# Nanobody design against a RelE/ParE family toxin

The target was a bacterial type II toxin-antitoxin system RelE/ParE family toxin.

Target sequence: MRIFKTKDFDKDASGNGVPDNALVEAARRAEAGLLDAELGKFLIKQRIARTRSGRSRGFRAIAVFRKNDLAVFVHLFGKNEKSSLSPAEEGTFREAAKIIAALPQDKIAALVAAGEWIEVEQ

Starting nanobody, numbered sequentially along the chain: QVQLVESGGGLVQPGGSLRLSCAASRSIFSFYVVGWYRQAPGKERESVASHIPEGFIAYADSVKGRFTISRDNAKNTVYLQMNSLKPEDTAVYYCTTFRASSFRRSWGQGTQVTVSS

The predicted pose of the binder on its target:
């Protein structure tokens, strides 16, 4: 399974001390069928493991997920925050998740080449 | 970032037709979902039609067979052809784009469609 961050997610994750290995762990739980929440056909919410230092706040991420194919992390929010998406925003993310799950490899490659997506090394 | 301007709304009798246009301020690339939403007074904004580049077109059940979405990438324009209009189609119609790379939506200001005798 390939794992990606959007550019905006990468900025938020970096600013909040969320390392790539925490995203890999969250994606591996999803691939094993351990979903913290299913928001739509290809849209999930996953808890992000805290850092060893204990300095990181609890975080959750919204990702586009298709088993045995890809995970794309798109939105980061803190555990104590209200739902970070309004119902209208959640509907938008569900529509976009369908598009993302159907992207051909050449379109994914173009997004990575443009710096819009960052592939997470495993 | 993308500015959207709708036009073509108005007052029409039941059974009539309107064509809405939405001009985008910059190129709409293959990474954009374009669509139309509407909001009737006292109701939540609802999806009417969505156009995915080289992919699916989706319509709300209430408009299937009557409404047609299309896009012209060269003109940065999205269209909604509305036929067989009914009073329940009365709403403010919003053009919208969603850029998959940012998971961010842009909205137009809306155009009023009124279907009344």
């Amino acid at each position: 399974m390939r794992i990606f961050k959007t550019k905006d997610f990468d900025k938020d994750a970096s600013g909040n001390g969320v390392p790539d290995n925490a995203l890999v762990e969250a994606a591996r739980r999803a691939e094993a069928g351990l979903l913290d929440a299913e928001l739509g056909k290809f849209l999930i919410k996953q808890r992000i493991a805290r850092t060893r230092s204990g300095r990181s706040r609890g975080f959750r991420a919204i990702a586009v997920f298709r088993k045995n194919d890809l995970a794309v992390f798109v939105h980061l929010f803190g555990k104590n925050e209200k739902s970070s998406l309004s119902p209208a925003e959640e509907g938008t993310f569900r529509e976009a998740a369908k598009i993302i799950a159907a992207l051909p490899q050449d379109k994914i490659a173009a997004l990575v080449a443009a710096g819009e997506w960052i592939e997470v090394e495993q | 970032q993308v500015q959207l301007v709708e036009s073509g709304g108005g007052l029409v009798q039941p059974g009539g037709s309107l064509r809405l246009s939405c001009a985008a301020s910059r190129s709409i690339f293959s990474f954009y979902v374009v669509g139309w939403y509407r909001q009737a007074p006292g109701k939540e904004r609802e999806s009417v039609a969505s156009h995915i580049p080289e992919g699916f077109i989706a319509y709300a059940d209430s408009v299937k067979g009557r409404f047609t979405i299309s896009r012209d990438n060269a003109k940065n324009t999205v269209y909604l052809q509305m036929n067989s209009l009914k009073p329940e189609d009365t709403a403010v119609y919003y053009c919208t784009t969603f850029r998959a790379s940012s998971f961010r939506r842009s909205w137009g200001q809306g155009t009023q469609v009124t279907v009344s005798s």

All structures and outcomes here were computed by a structural model and remain unverified by measurement.

## Round 1: p.Ser101Gly + p.Ser102Arg

In the binder's CDR3, Ser101 hydrogen-bonded to and packed against target Glu116, while Ser102 grazed Asp8. The outcome was a predicted loss of binding, and the pair was dropped. No reliable pose emerged, but glycine may have loosened the loop, or arginine crowded it.

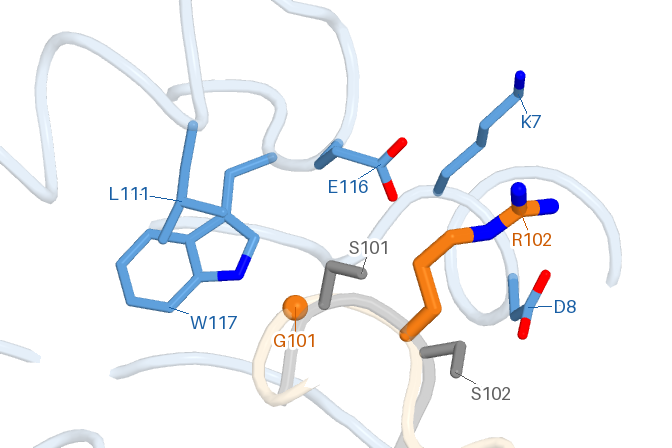
p.Ser101Gly + p.Ser102Arg near target Asp8 and Glu116, with old side chains gray, new ones orange and target residues blue. Only one of the repeated predictions is pictured each time, with dashes for its possible hydrogen bonds; the text goes by what most predictions agree on, which may be fewer bonds.

## Round 2: p.Phe103Asn + p.Arg105His

CDR3's Phe103 packed against target Val64, Val74, Phe93, Ala96 and Ile100. Binder Arg105 hydrogen-bonded to Thr92 and formed a salt bridge with Glu95. When the pair was modeled, the complex was greatly destabilized, and both mutations were discarded. The pose was uncertain, though polar asparagine seemed ill suited to that hydrophobic pocket.

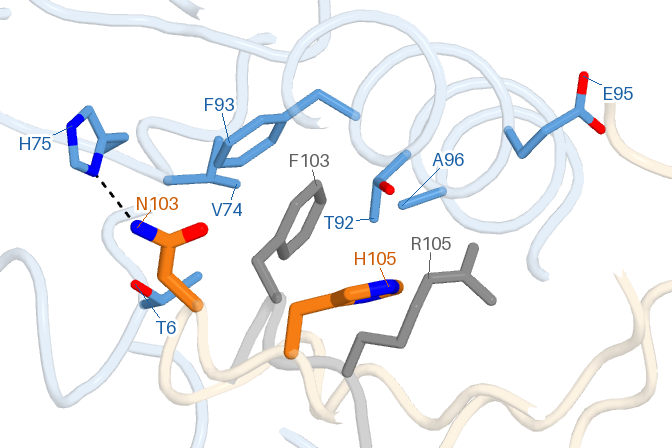
p.Phe103Asn + p.Arg105His with target Val74, Thr92, Phe93 and Glu95.

## Round 3: p.Phe31Lys + p.Phe98Gln

Phe31 in CDR1 rested on target Leu111, and Phe98 in CDR3 on helical Thr92 and Ala96. In predicted binding, the best design so far kept the advantage. The variant had no dependable pose; replacing both rings with polar groups probably sacrificed hydrophobic packing.

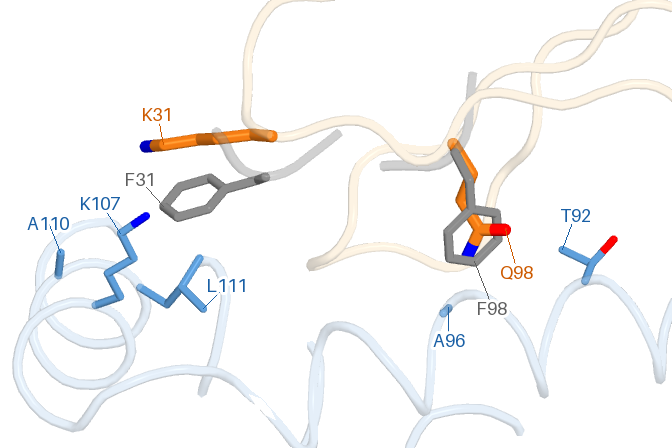
p.Phe31Lys + p.Phe98Gln with target Thr92, Ala96 and Leu111.

## Round 4: p.Ser102Tyr + p.Phe103Met

Binder Ser102 only brushed target Asp8, whereas Phe103 occupied the hydrophobic pocket. The result was a predicted loss of binding, so neither mutation was kept. Flexible methionine may have filled the pocket less well than a ring, but without a trustworthy pose or separate tests, the cause stayed open.

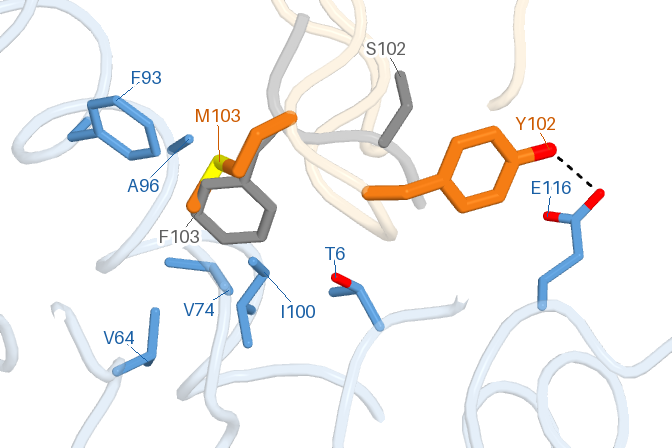
p.Ser102Tyr + p.Phe103Met with target Val74, Phe93 and Glu116.

## Round 5: p.Arg104Gly

Arg104 in CDR3 formed a salt bridge with target Asp8. When glycine was modeled there, the complex was destabilized, and arginine stayed. The variant could not be placed with confidence; losing the charge pair or adding backbone flexibility could explain the cost.

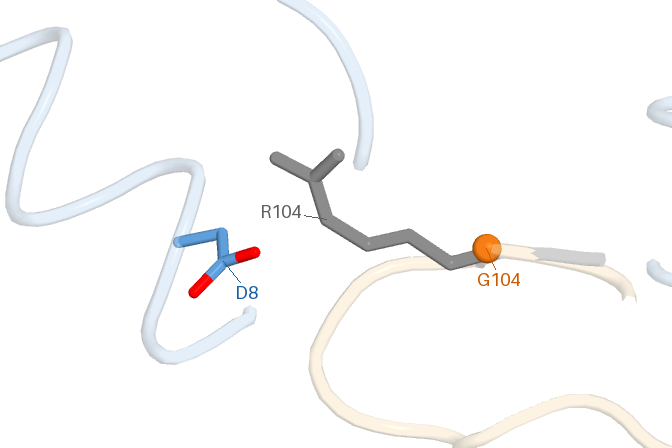
p.Arg104Gly beside target Asp8.

## Round 6: p.Phe103Arg

This mutation changed only the binder ring lying against target Val64, Val74 and Phe93. The best design so far held a large advantage in predicted binding. No convincing pose was found, probably because a charge is costly to bury among nonpolar side chains.

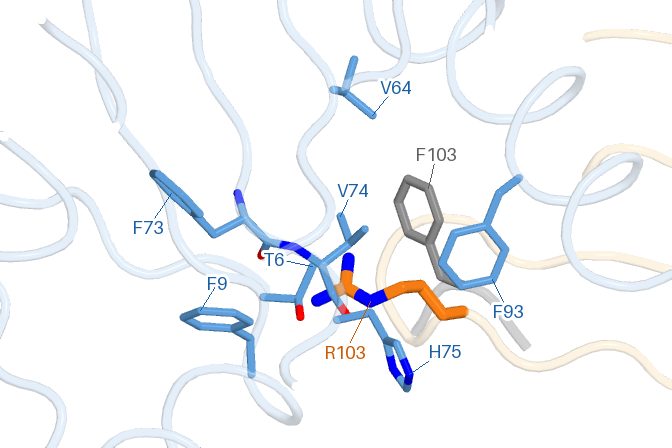
p.Phe103Arg laid onto the earlier pose, with target Val64, Val74 and Phe93.

## Round 7: p.Ser101Asp + p.Arg105Phe

Binder Ser101 hydrogen-bonded to target Glu116, and Arg105 engaged Thr92 and Glu95. The outcome was no real change in predicted binding, and the starting design was retained.

In a shifted pose, Asp101 made backbone hydrogen bonds with target Lys7 and Asp8 but sat near the like-charged Glu116. Phe105 packed on Thr92 and Ala96, and binder Ala100 bonded to Trp117 through the backbone. These gains may have offset the lost salt bridges from binder Arg99 and Arg105.

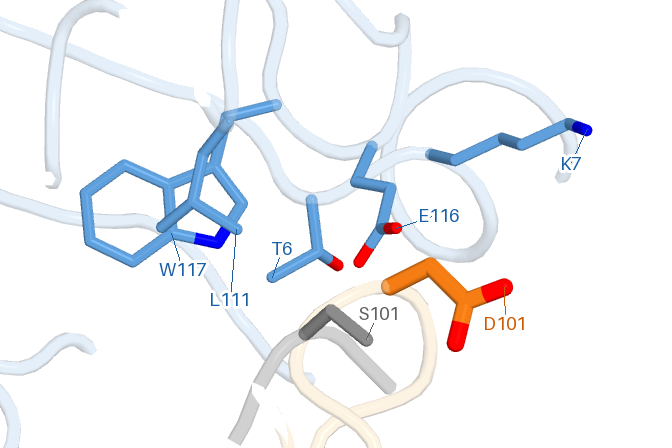
p.Ser101Asp near target Lys7, Glu116 and Trp117.

## Round 8: p.Phe31Tyr + p.Val33Ala + p.Ile52Gln

Binder Phe31 touched target Leu111, while Val33 in CDR1 and Ile52 in CDR2 packed on Ile99. When the trio was modeled, the complex was greatly stabilized, making this the best design so far.

The pose shifted. Tyr31 reached target Leu103 as well as Leu111, Ala33 made no steady contact, and Gln52 grazed Glu95. Binder Phe98 gained packing on Phe93, and Arg104 on Asp8. Removing branched side chains beside Ile99 may have let the binder settle better, though no single mutation could be credited.

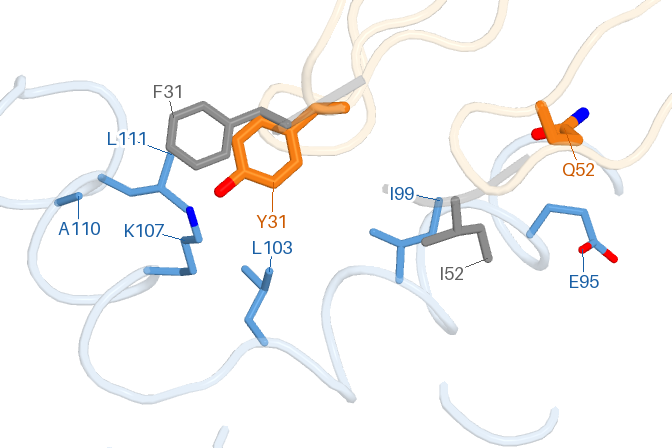
p.Phe31Tyr and p.Ile52Gln with target Glu95, Ile99, Leu103 and Leu111.

## Round 9: p.Ala100Ser + p.Ser102Tyr

In CDR3, Ala100 packed on target Ala96, and Ser102 now skimmed Thr6 and Glu116. Predicted binding favored the variant over the best design so far, and both mutations were carried forward.

Ser100 touched Ala96 and Ile99, while Tyr102 packed on Leu111 and Glu116, plausibly covering surface that serine could not reach. Binder Gln52 settled against Glu95, and Arg104 replaced Arg99 as Glu116's salt-bridge partner. Ser101 lost its hydrogen bond to Glu116, and Phe103 its contact with Val64. Tyr102's presence here suggested that methionine, or the earlier pose, had been the problem in round 4.

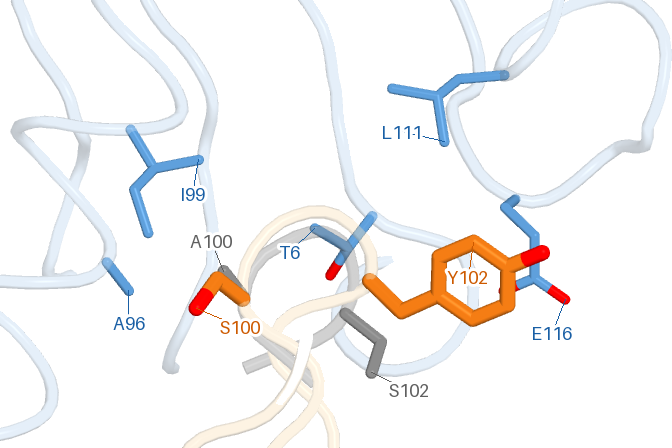
p.Ala100Ser + p.Ser102Tyr with target Ala96, Ile99, Leu111 and Glu116.

## Round 10: p.Ser100Ala

Binder Ser100 lay against target Ala96 and Ile99. The outcome of restoring alanine was a predicted loss of binding, so serine stayed. Alanine touched the same residues, leaving the difference unexplained by the contacts.

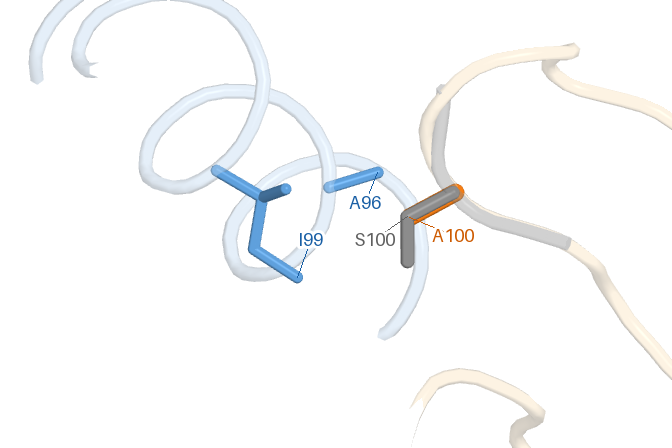
p.Ser100Ala beside target Ala96 and Ile99.

## Round 11: p.Ser101Asp

Binder Ser101 now packed on target Leu111 and made a backbone hydrogen bond to Trp117, in a strand. When aspartate was modeled, the complex was stabilized, and the variant became the best design so far. The contacts were unchanged and did not explain the gain. Aspartate may have steadied the loop's shape.

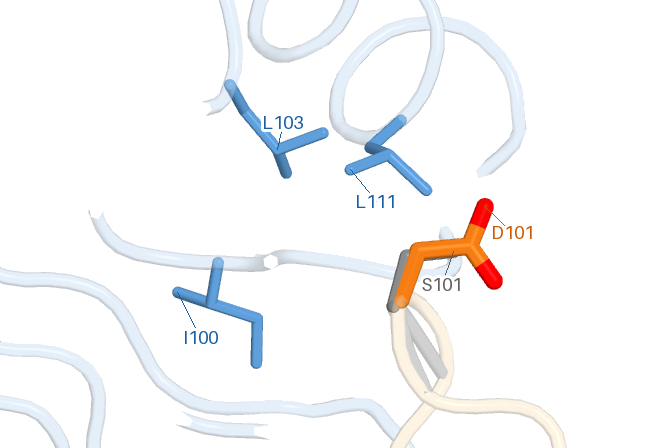
p.Ser101Asp near target Ile100, Leu103 and Leu111.

## Round 12: p.Ser100Asn + p.Asp101Gln + p.Tyr102Asn

These CDR3 residues together covered target Ala96, Ile99, Leu111, Glu116 and Trp117. In predicted binding, the best design so far prevailed by a wide margin.

Gln101 preserved aspartate's contacts, but Asn100 lost Ile99, and Asn102 only grazed Thr6, Asp8 and Glu116. Binder Phe98 left Ala96, and Arg99 took Glu116 back from Arg104. Reduced packing probably outweighed small gains elsewhere, although the mutations were not separated.

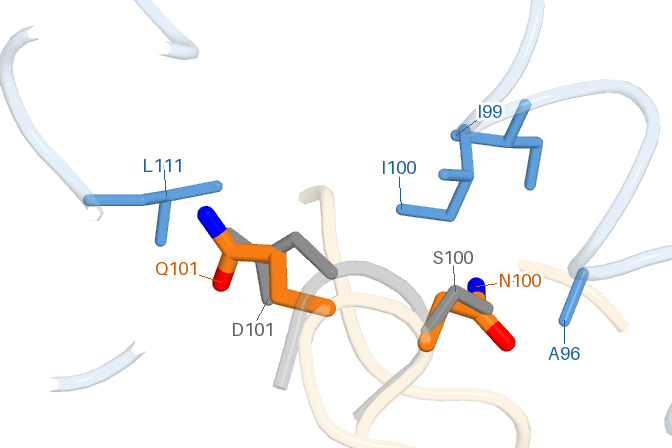
p.Ser100Asn and p.Asp101Gln with target Ala96, Ile99 and Leu111.

## Round 13: p.Ser100Ala

Binder Ser100, now next to Asp101, still touched target Ala96 and Ile99. This time the outcome was no real change in predicted binding, and serine was retained. Alanine again kept the same contacts, so any benefit from the hydroxyl appeared to depend on context.

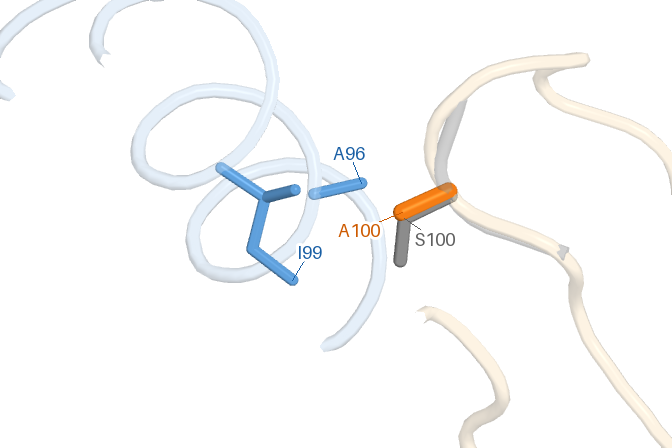
p.Ser100Ala with target Ala96 and Ile99.

## Round 14: p.Ala33Val + p.Ser100Ala + p.Tyr102Ser

Binder Ala33 had no steady contact, Ser100 touched target Ala96 and Ile99, and Tyr102 lay on Leu111 and Glu116. When these reversions were modeled, the complex was strongly destabilized, and they were rejected.

Val33 gained no lasting contact, Ala100 kept serine's, and Ser102 barely reached Thr6 and Glu116, although Phe103 regained Val64. Since alanine alone had been neutral in this design, the missing tyrosine ring was the likeliest cause, with Val33 not excluded.

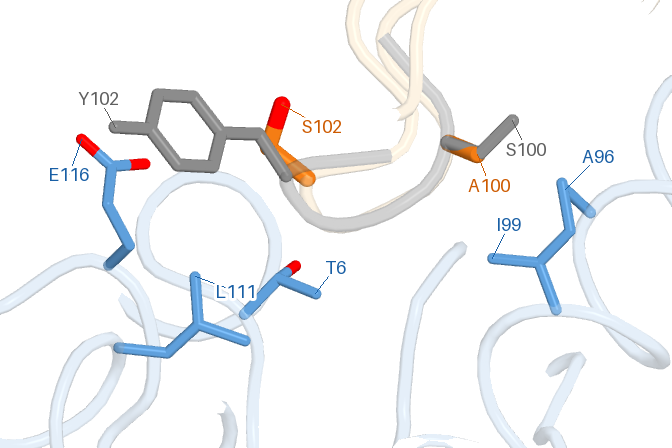
p.Ser100Ala and p.Tyr102Ser with target Ala96, Ile99, Leu111 and Glu116.

## Round 15: p.Phe103Ile

Binder Phe103 packed on target Val74, Phe93, Ala96 and Ile100. Predicted binding strongly favored the best design so far. The variant adopted a different pose, in which Ile103 lost Ile100 but kept the others. Hydrophobicity alone seemed insufficient without the ring's size and flat shape.

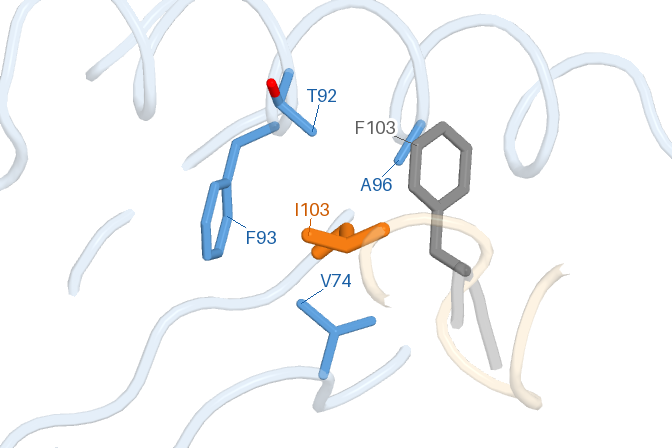
p.Phe103Ile with target Val74, Phe93 and Ala96, the old binder laid onto the new pose.

## Round 16: p.Gln52Ser + p.Ser100Gly + p.Tyr102Gly

Binder Gln52 packed on target Glu95, Ser100 on Ala96 and Ile99, and Tyr102 on Leu111 and Glu116. The outcome was a large predicted loss of binding, and all were discarded. No reliable pose remained. Shorter side chains probably removed packing, and the glycines may have slackened CDR3.

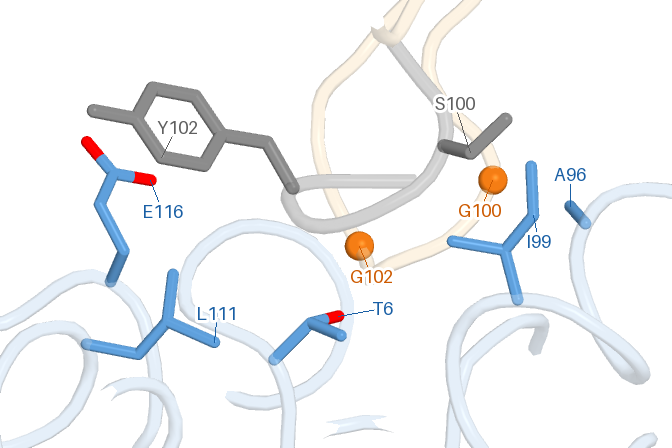
p.Ser100Gly and p.Tyr102Gly laid onto the earlier pose, near target Ala96, Ile99, Leu111 and Glu116.

## Round 17: p.Gln52Ser

Gln52 in CDR2 rested against target Glu95. When serine alone was modeled there, the complex was greatly destabilized, and glutamine stayed.

Ser52 made no steady contact. Binder Tyr37 picked up target Glu89 and Ala58 picked up Ala88, but Ser100 lost Ile99, and Asp101 lost Leu111 and Trp117. Glutamine's reach may therefore have helped keep CDR3 seated.

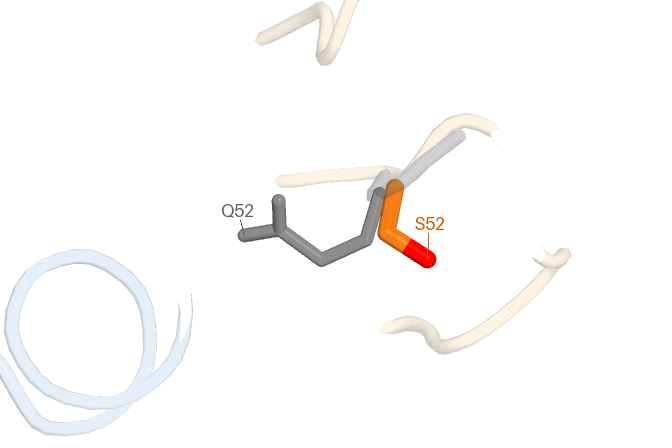
p.Gln52Ser, with the old binder laid onto the new pose and no target residue close enough to draw.

## The overall best design

The round 11 design was best overall, carrying p.Phe31Tyr + p.Val33Ala + p.Ile52Gln + p.Ala100Ser + p.Ser101Asp + p.Ser102Tyr. It had a confidently modeled interface and far better predicted binding than the start.

Final sequence: QVQLVESGGGLVQPGGSLRLSCAASRSIFSYYAVGWYRQAPGKERESVASHQPEGFIAYADSVKGRFTISRDNAKNTVYLQMNSLKPEDTAVYYCTTFRSDYFRRSWGQGTQVTVSS

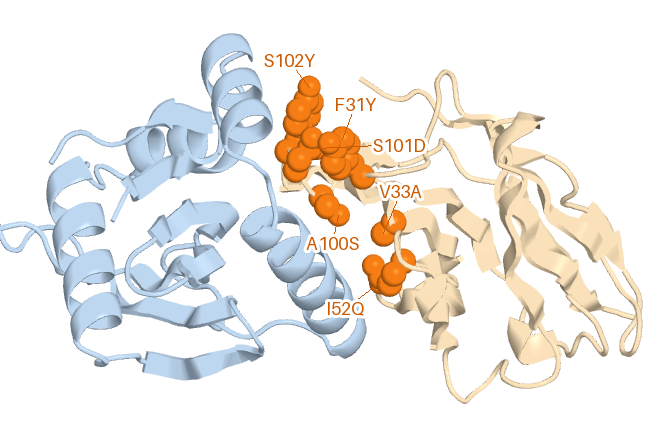
The final complex, with the target pale blue, the binder pale orange and side chains differing from the start as orange spheres.

## What this target wants from a binder

The predictions favored an interface carried mainly by CDR3. Binder Phe103 filled the pocket of target Val74, Phe93, Ala96 and Ile100, and every variant replacing it fared worse. Around it, they favored aromatic side chains: Phe98 on Thr92, Phe93 and Ala96, Tyr102 on Leu111 and Glu116, and CDR1's Tyr31, which finally lay on Ile99 and Leu103. The evidence for these came from combined mutations.

Among polar binder residues, the predictions favored Arg104 between target Asp8 and Glu116, Asp101 with its backbone bond to Trp117, and Gln52 against Glu95. Small residues suited binder positions 33 and 100, with serine matching or beating alanine at 100. The predictions argued against charge or a smaller side chain at 103, serine at 52, and probably also glycine at 100 to 104 or the loss of the surrounding rings.